# A minibinder on the aromatic face of alpha-ribazole phosphatase

The binder covers a largely aromatic surface of alpha-ribazole phosphatase from Bacteroidales, where helices and loops form a hydrophobic pocket with charged residues around its rim. The minibinder, 71 residues long, lays its third helix and C-terminus across this surface, while its second helix meets one edge.

Target sequence: MDVFLIRHTRTAVVPGTCYGNSDVDVAGSFPEEAERVRVRLEGERFDAIYSSPLQRCRKLAVYCGYENPVLDDRLKELNFGSWEGQRWDEIQDPRLREWYDDWLSIPAGGAESFLEQYNRVSAFLDDLKDSGYRKVCVFTHGGTIRAALIYAGKYNFNQAFTDDVDYGTQIRITI

Starting binder: GKEERVRRLYELVKDDPALAVEYFEEYKRIARRLFALQADDPDDPEINRQIDITEGFIRMLEPLAAEKVWR

Nothing here is measured: the structures are computed, and every effect on binding reflects a prediction model's judgment of the interface. Each candidate is made from, and compared with, the best design so far, which we call the reference.

## The second and third helices

The first candidate carries E25I, replacing a helix 2 glutamate that only grazes the target's Y100. The edit is predicted to be damaging. The model cannot place this binder reliably, and so faint an original contact does not explain why.

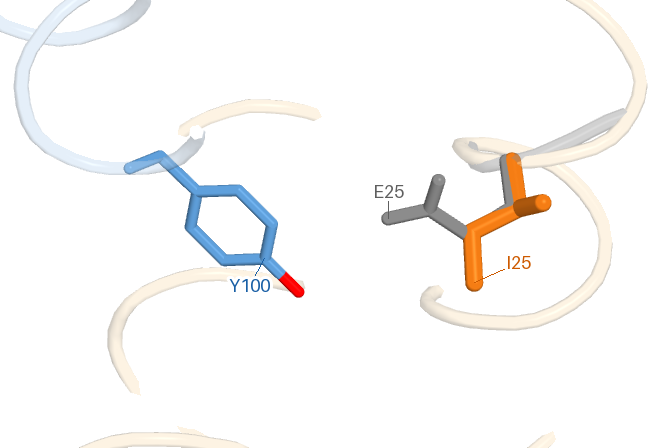
E25I laid onto the reference pose near target Y100, with the old side chain gray, the new one orange and target residues blue. Here and below, any dashes link polar atoms that lie close in one sampled model; the text counts only contacts that most of the models share.

Next come E62G, P63A and E67T, all in helix 3. E62 lies against target L96 and R97, forming a salt bridge and a hydrogen bond with the latter. P63 rests on target W88 and D89, while E67 touches W88 and hydrogen-bonds to the target's G16 backbone. The set is predicted to be tolerated, with no clear gain, so the reference stays. The binder shifts: G62 and T67 hardly reach the target, and A63 keeps W88 while its backbone bonds to Y100. Binder F24 also reaches target W103, so new contacts may offset those lost.

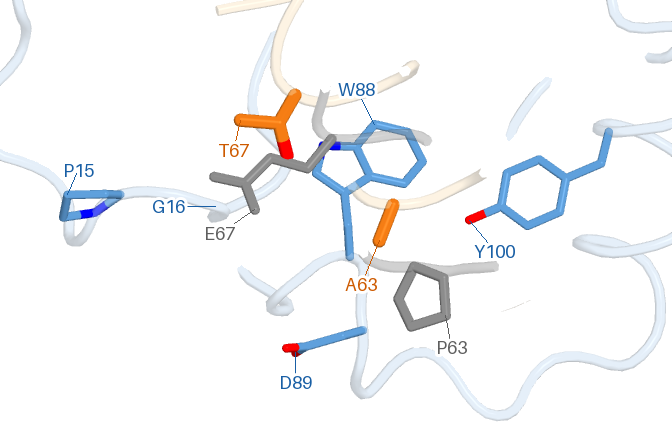
P63A and E67T beside target G16, W88, D89 and Y100.

Another candidate combines E62W, A65M and W70Y. Besides the glutamate paired with target R97, this changes an alanine lying on target Y100 and a tryptophan nested among target L78, F80, W99, W103, F114 and F161. It is a poorer predicted binder, with no dependable pose. A smaller ring may underfill the pocket, though either bulky addition could also be responsible.

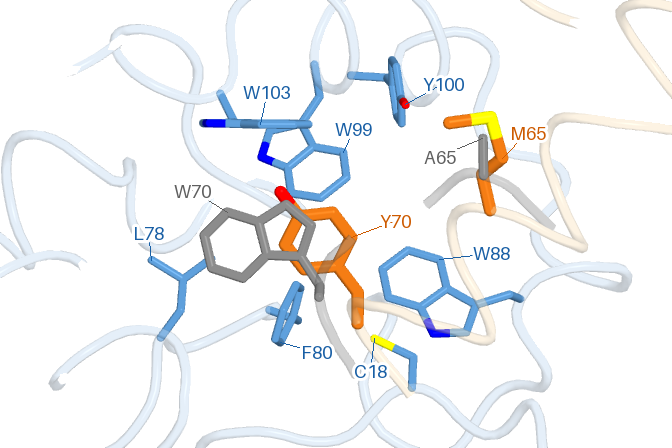
W70Y and A65M overlaid on the reference pose, among target L78, F80, W99, Y100 and W103.

A66E alters an alanine tucked against target W88 and Y100. By the model, this candidate is less likely to bind. Its placement is uncertain, plausibly because a carboxylate is too large and too costly to bury between aromatic rings.

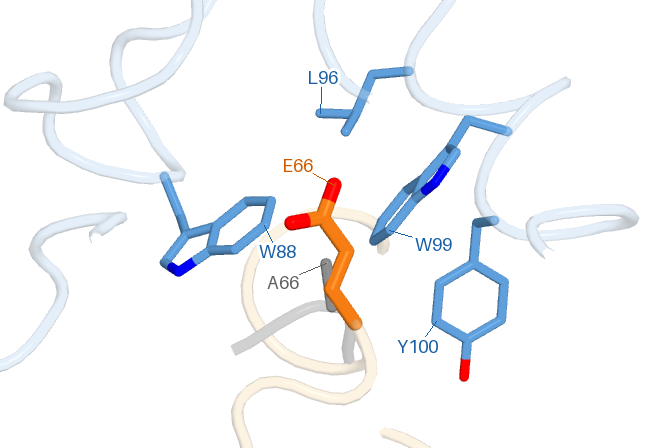
A66E on the reference pose, with target W88, L96, W99 and Y100.

F24M, I58V and A65G arrive together. F24 and A65 both lean on target Y100, whereas I58 just brushes target R97. The combination is predicted to diminish binding, and no convincing complex emerges. Each edit trims a hydrophobic side chain, so thinner packing is a reasonable guess.

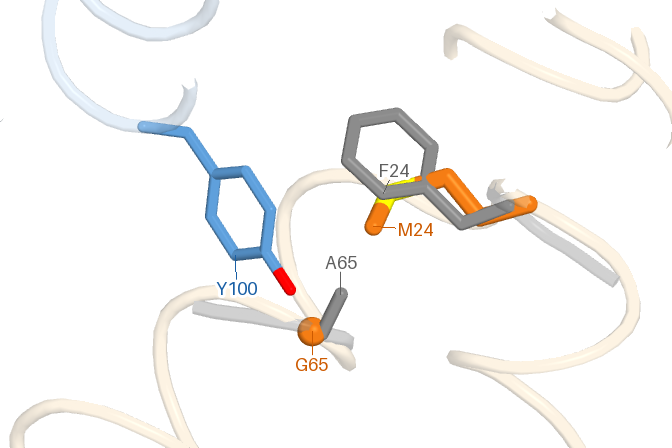
F24M and A65G around target Y100, laid onto the reference pose.

P63G removes the proline ring that meets target W88 and D89. We expect a weaker binder from the prediction, which leaves the pose unresolved. Alanine was accepted here alongside other edits, so glycine may offer W88 too little surface or make the helix too flexible.

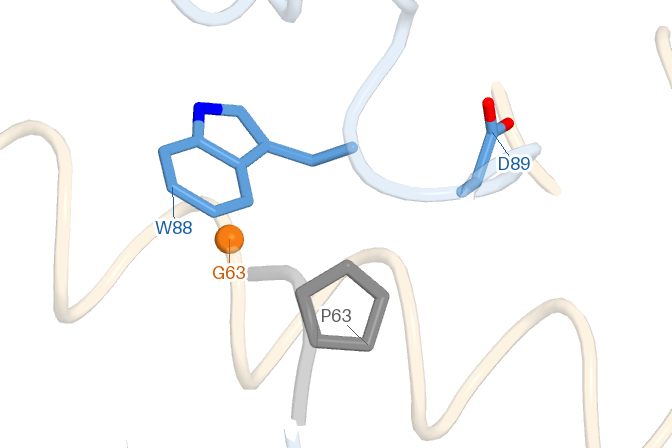
P63G next to target W88 and D89.

With A65I, the methyl group on target Y100 becomes a branched side chain. This is predicted to be damaging, and the binder finds no settled position. Isoleucine may crowd the ring, and it also suits a helix less well than alanine.

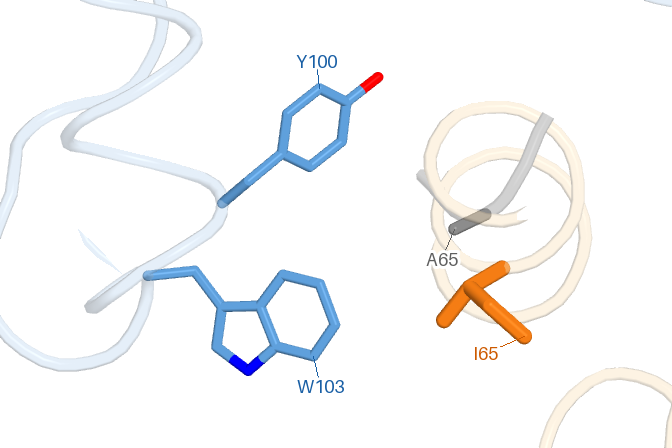
A65I facing target Y100 and W103.

## The polar rim and neighbouring rings

K28N replaces the helix 2 lysine that forms a salt bridge with target D101. The result is a poorer predicted binder whose contacts cannot be assigned. Asparagine is neutral and probably too short to span the gap to the target.

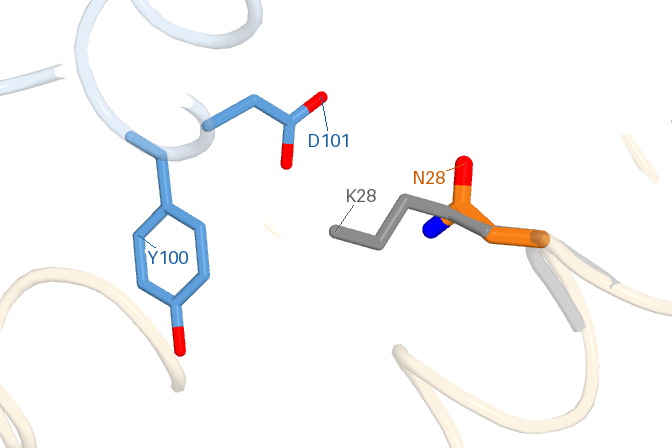
K28N superimposed on the reference pose near target Y100 and D101.

The next candidate makes F24L, P63S and E67D, at residues touching target Y100, W88 with D89, and G16 with W88, respectively. The model rates it less likely to bind and gives no trustworthy arrangement. Lost packing and aspartate's shorter reach are both possible causes, which this set cannot separate.

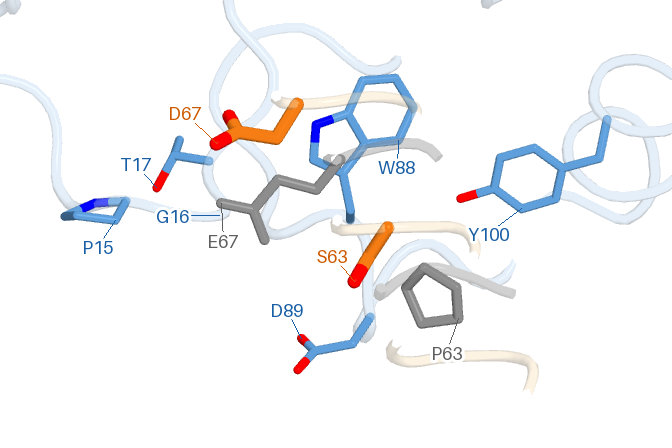
E67D and P63S with target G16, T17, W88 and D89.

E62Q keeps the shape of the glutamate on target L96 and R97 but removes its charge. Binding is predicted to diminish, with no clear pose. Losing the salt bridge cannot be the whole story, since a candidate with glycine here was tolerated. Perhaps a long side chain is worth its space only when it pairs with R97.

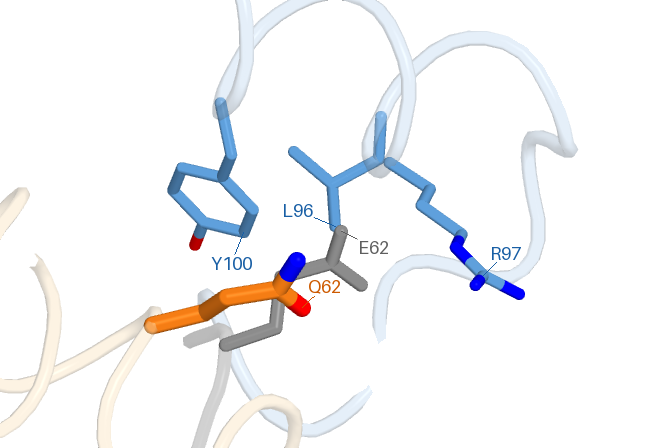
E62Q alongside target L96, R97 and Y100.

I58E, A66W and W70F change the light contact with target R97, the alanine against target W88 and Y100, and the pocket tryptophan. This candidate is expected to be a weaker binder. It cannot be positioned with confidence; crowding at 66 and a looser fit at 70 are both plausible.

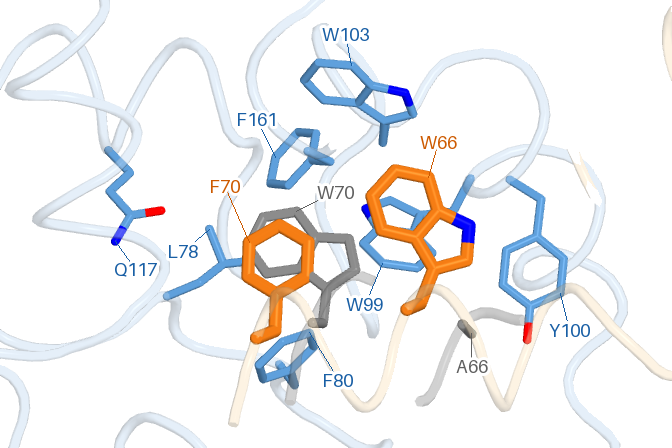
W70F and A66W amid target L78, F80, W99, Y100, W103 and F161.

F24L, E25A and E62G shorten the helix 2 residues near target Y100 and remove the partner of target R97. Predicted binding is essentially unchanged, and the edits are not kept. L24 and A25 make no lasting contact, but the binder moves so that K28 engages target Y100 and the V69 backbone bonds to target R146. As in the earlier glycine 62 candidate, repositioning may compensate for the losses.

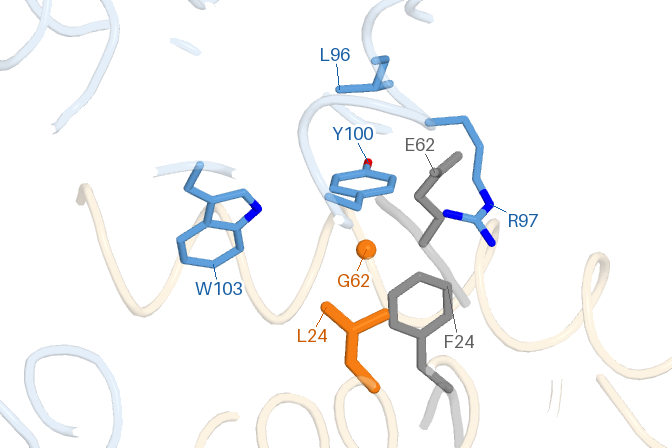
E62G and F24L near target L96, R97, Y100 and W103.

E67T now appears alone, replacing the glutamate that touches target W88 and bonds to the G16 backbone. On its own it is predicted to be damaging, leaving no reliable pose. Threonine probably cannot reach that backbone, a loss that may have mattered less in the shifted complex with E62G and P63A.

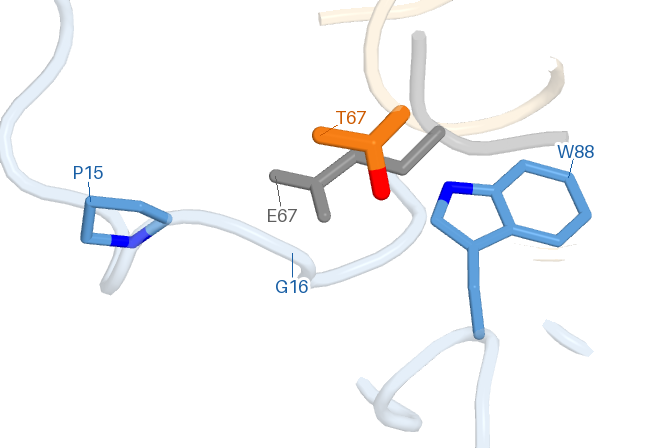
E67T by target P15, G16 and W88.

A65G, also tried singly, deletes the methyl group resting on target Y100. The candidate is a poorer predicted binder, of uncertain orientation. With isoleucine disfavoured too, alanine seems to balance small size with helix stability.

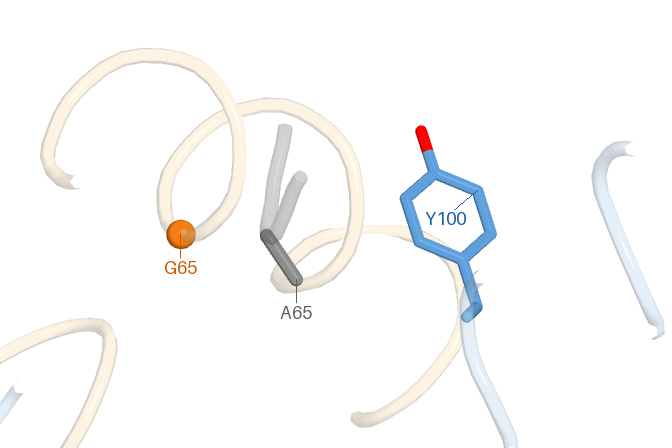
A65G opposite target Y100.

Then come P17L, R59Y and E62G. P17 has no regular contact with the target, R59 sits near the like-charged target R97, and E62 pairs with that same arginine. The combination is predicted to boost binding greatly, and it becomes the reference, with all three edits carried forward.

Y59 now lies against target R97 and Y100, G62 skims Y100, and L17 stays off the interface. The pose shifts, bringing binder F24 onto target W103 and A66 onto W99, while binder K28 trades its salt bridge for a bond to the Y100 backbone. Tyrosine probably replaces repulsion with packing, and glycine may give the helix room to settle, although no edit is tested alone.

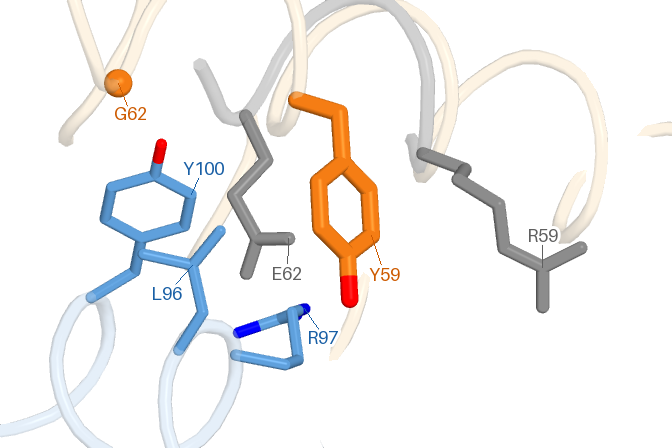
E62G and R59Y with target L96, R97 and Y100.

## The C-terminal residue

R71Y changes the binder's terminal arginine, which in this reference touches target Y19, hydrogen-bonds to the backbones of T17 and Y19, and holds target R7 through its own backbone. The edit is predicted to be advantageous and joins the reference. Y71 retains the bonds to R7 and Y19, adds a backbone bond to target Y167, and nestles against target C18, Y19 and F80. The ring likely fills this corner better while still offering a polar tip.

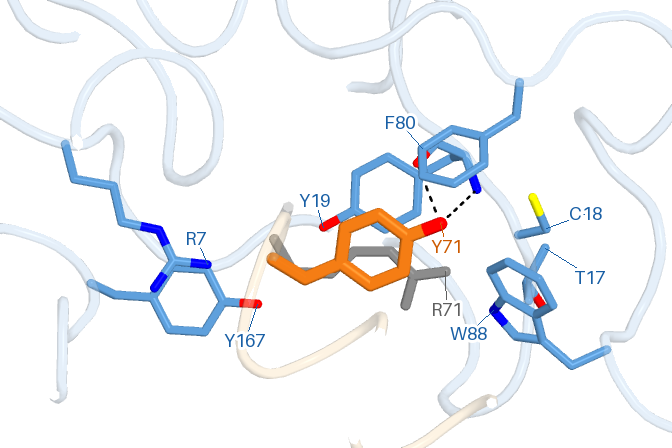
R71Y among target R7, C18, Y19, F80 and Y167.

Y71F removes only the hydroxyl that bonds to the target's Y19 backbone. This candidate is expected to be a weaker binder, so tyrosine stays. F71 preserves the packing and its own backbone bonds, and even reaches target W88, but the bond to Y19 is gone. That points to the hydroxyl as a useful contributor.

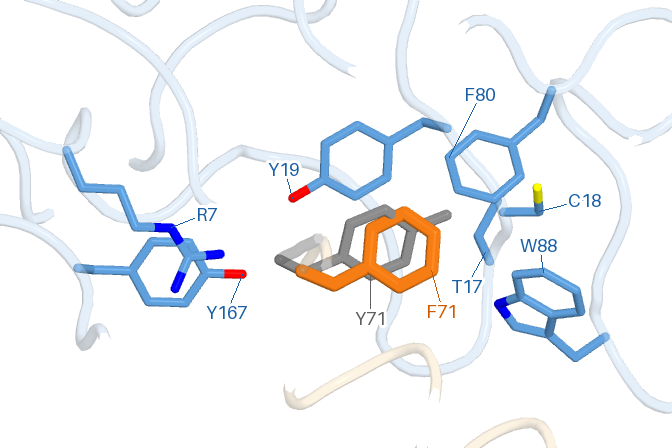
Y71F with target C18, Y19, F80, W88 and Y167.

## Where helix 3 passes the target's Y100

G62Q puts a long side chain on the glycine that lightly contacts target Y100 and W103. By the model, the candidate is far less likely to bind, and glycine is retained. No credible pose remains, which suggests that the shifted helix has little room for glutamine.

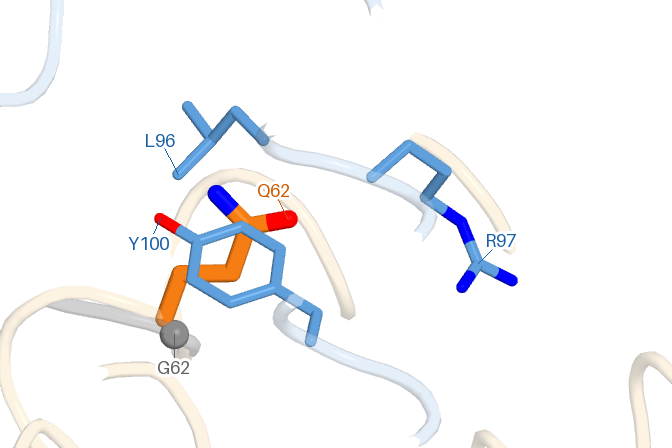
G62Q laid onto the reference pose beside target L96, R97 and Y100.

## The interface as a whole

The best design carries P17L, R59Y, E62G and R71Y, and is a far better predicted binder than the start, with a confidently modelled interface.

Final binder: GKEERVRRLYELVKDDLALAVEYFEEYKRIARRLFALQADDPDDPEINRQIDITEGFIYMLGPLAAEKVWY

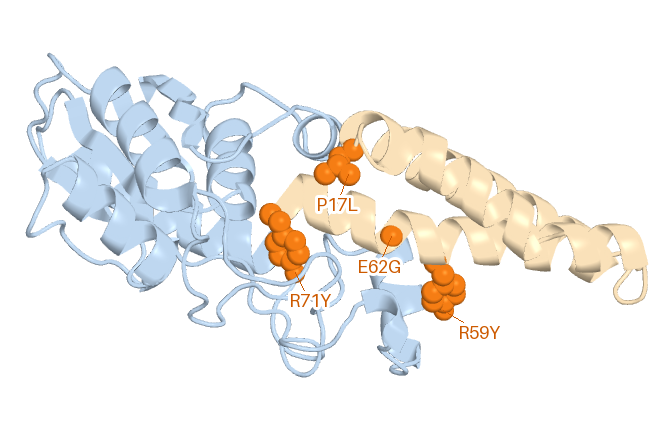
The final complex, with the target pale blue, the binder pale orange and side chains that differ from the start as orange spheres.

The predictions favor a hydrophobic, aromatic C-terminus. Binder W70 fills the target pocket lined by L78, F80, W99, W103 and F114 and hydrogen-bonds to Q117, while binder V69 covers target W103 and F161. Smaller rings at 70 fare worse, though they appear only with other edits. At 71 the preference is tyrosine, for both its ring and its hydroxyl.

Along helix 3, the favored pattern is tyrosine at 59 against target R97 and Y100, together with glycine at 62, followed by compact P63, A65 and A66 against the target's tryptophans. Binder F24 and K28 support the edge at target Y100, and binder E55 and K68 form salt bridges with target R97 and D164, respectively. The predictions argue against glutamine at 62, glycine at 63 or 65, branching at 65, negative charge at 66, isoleucine at 25, and shortening K28 or E67 alone.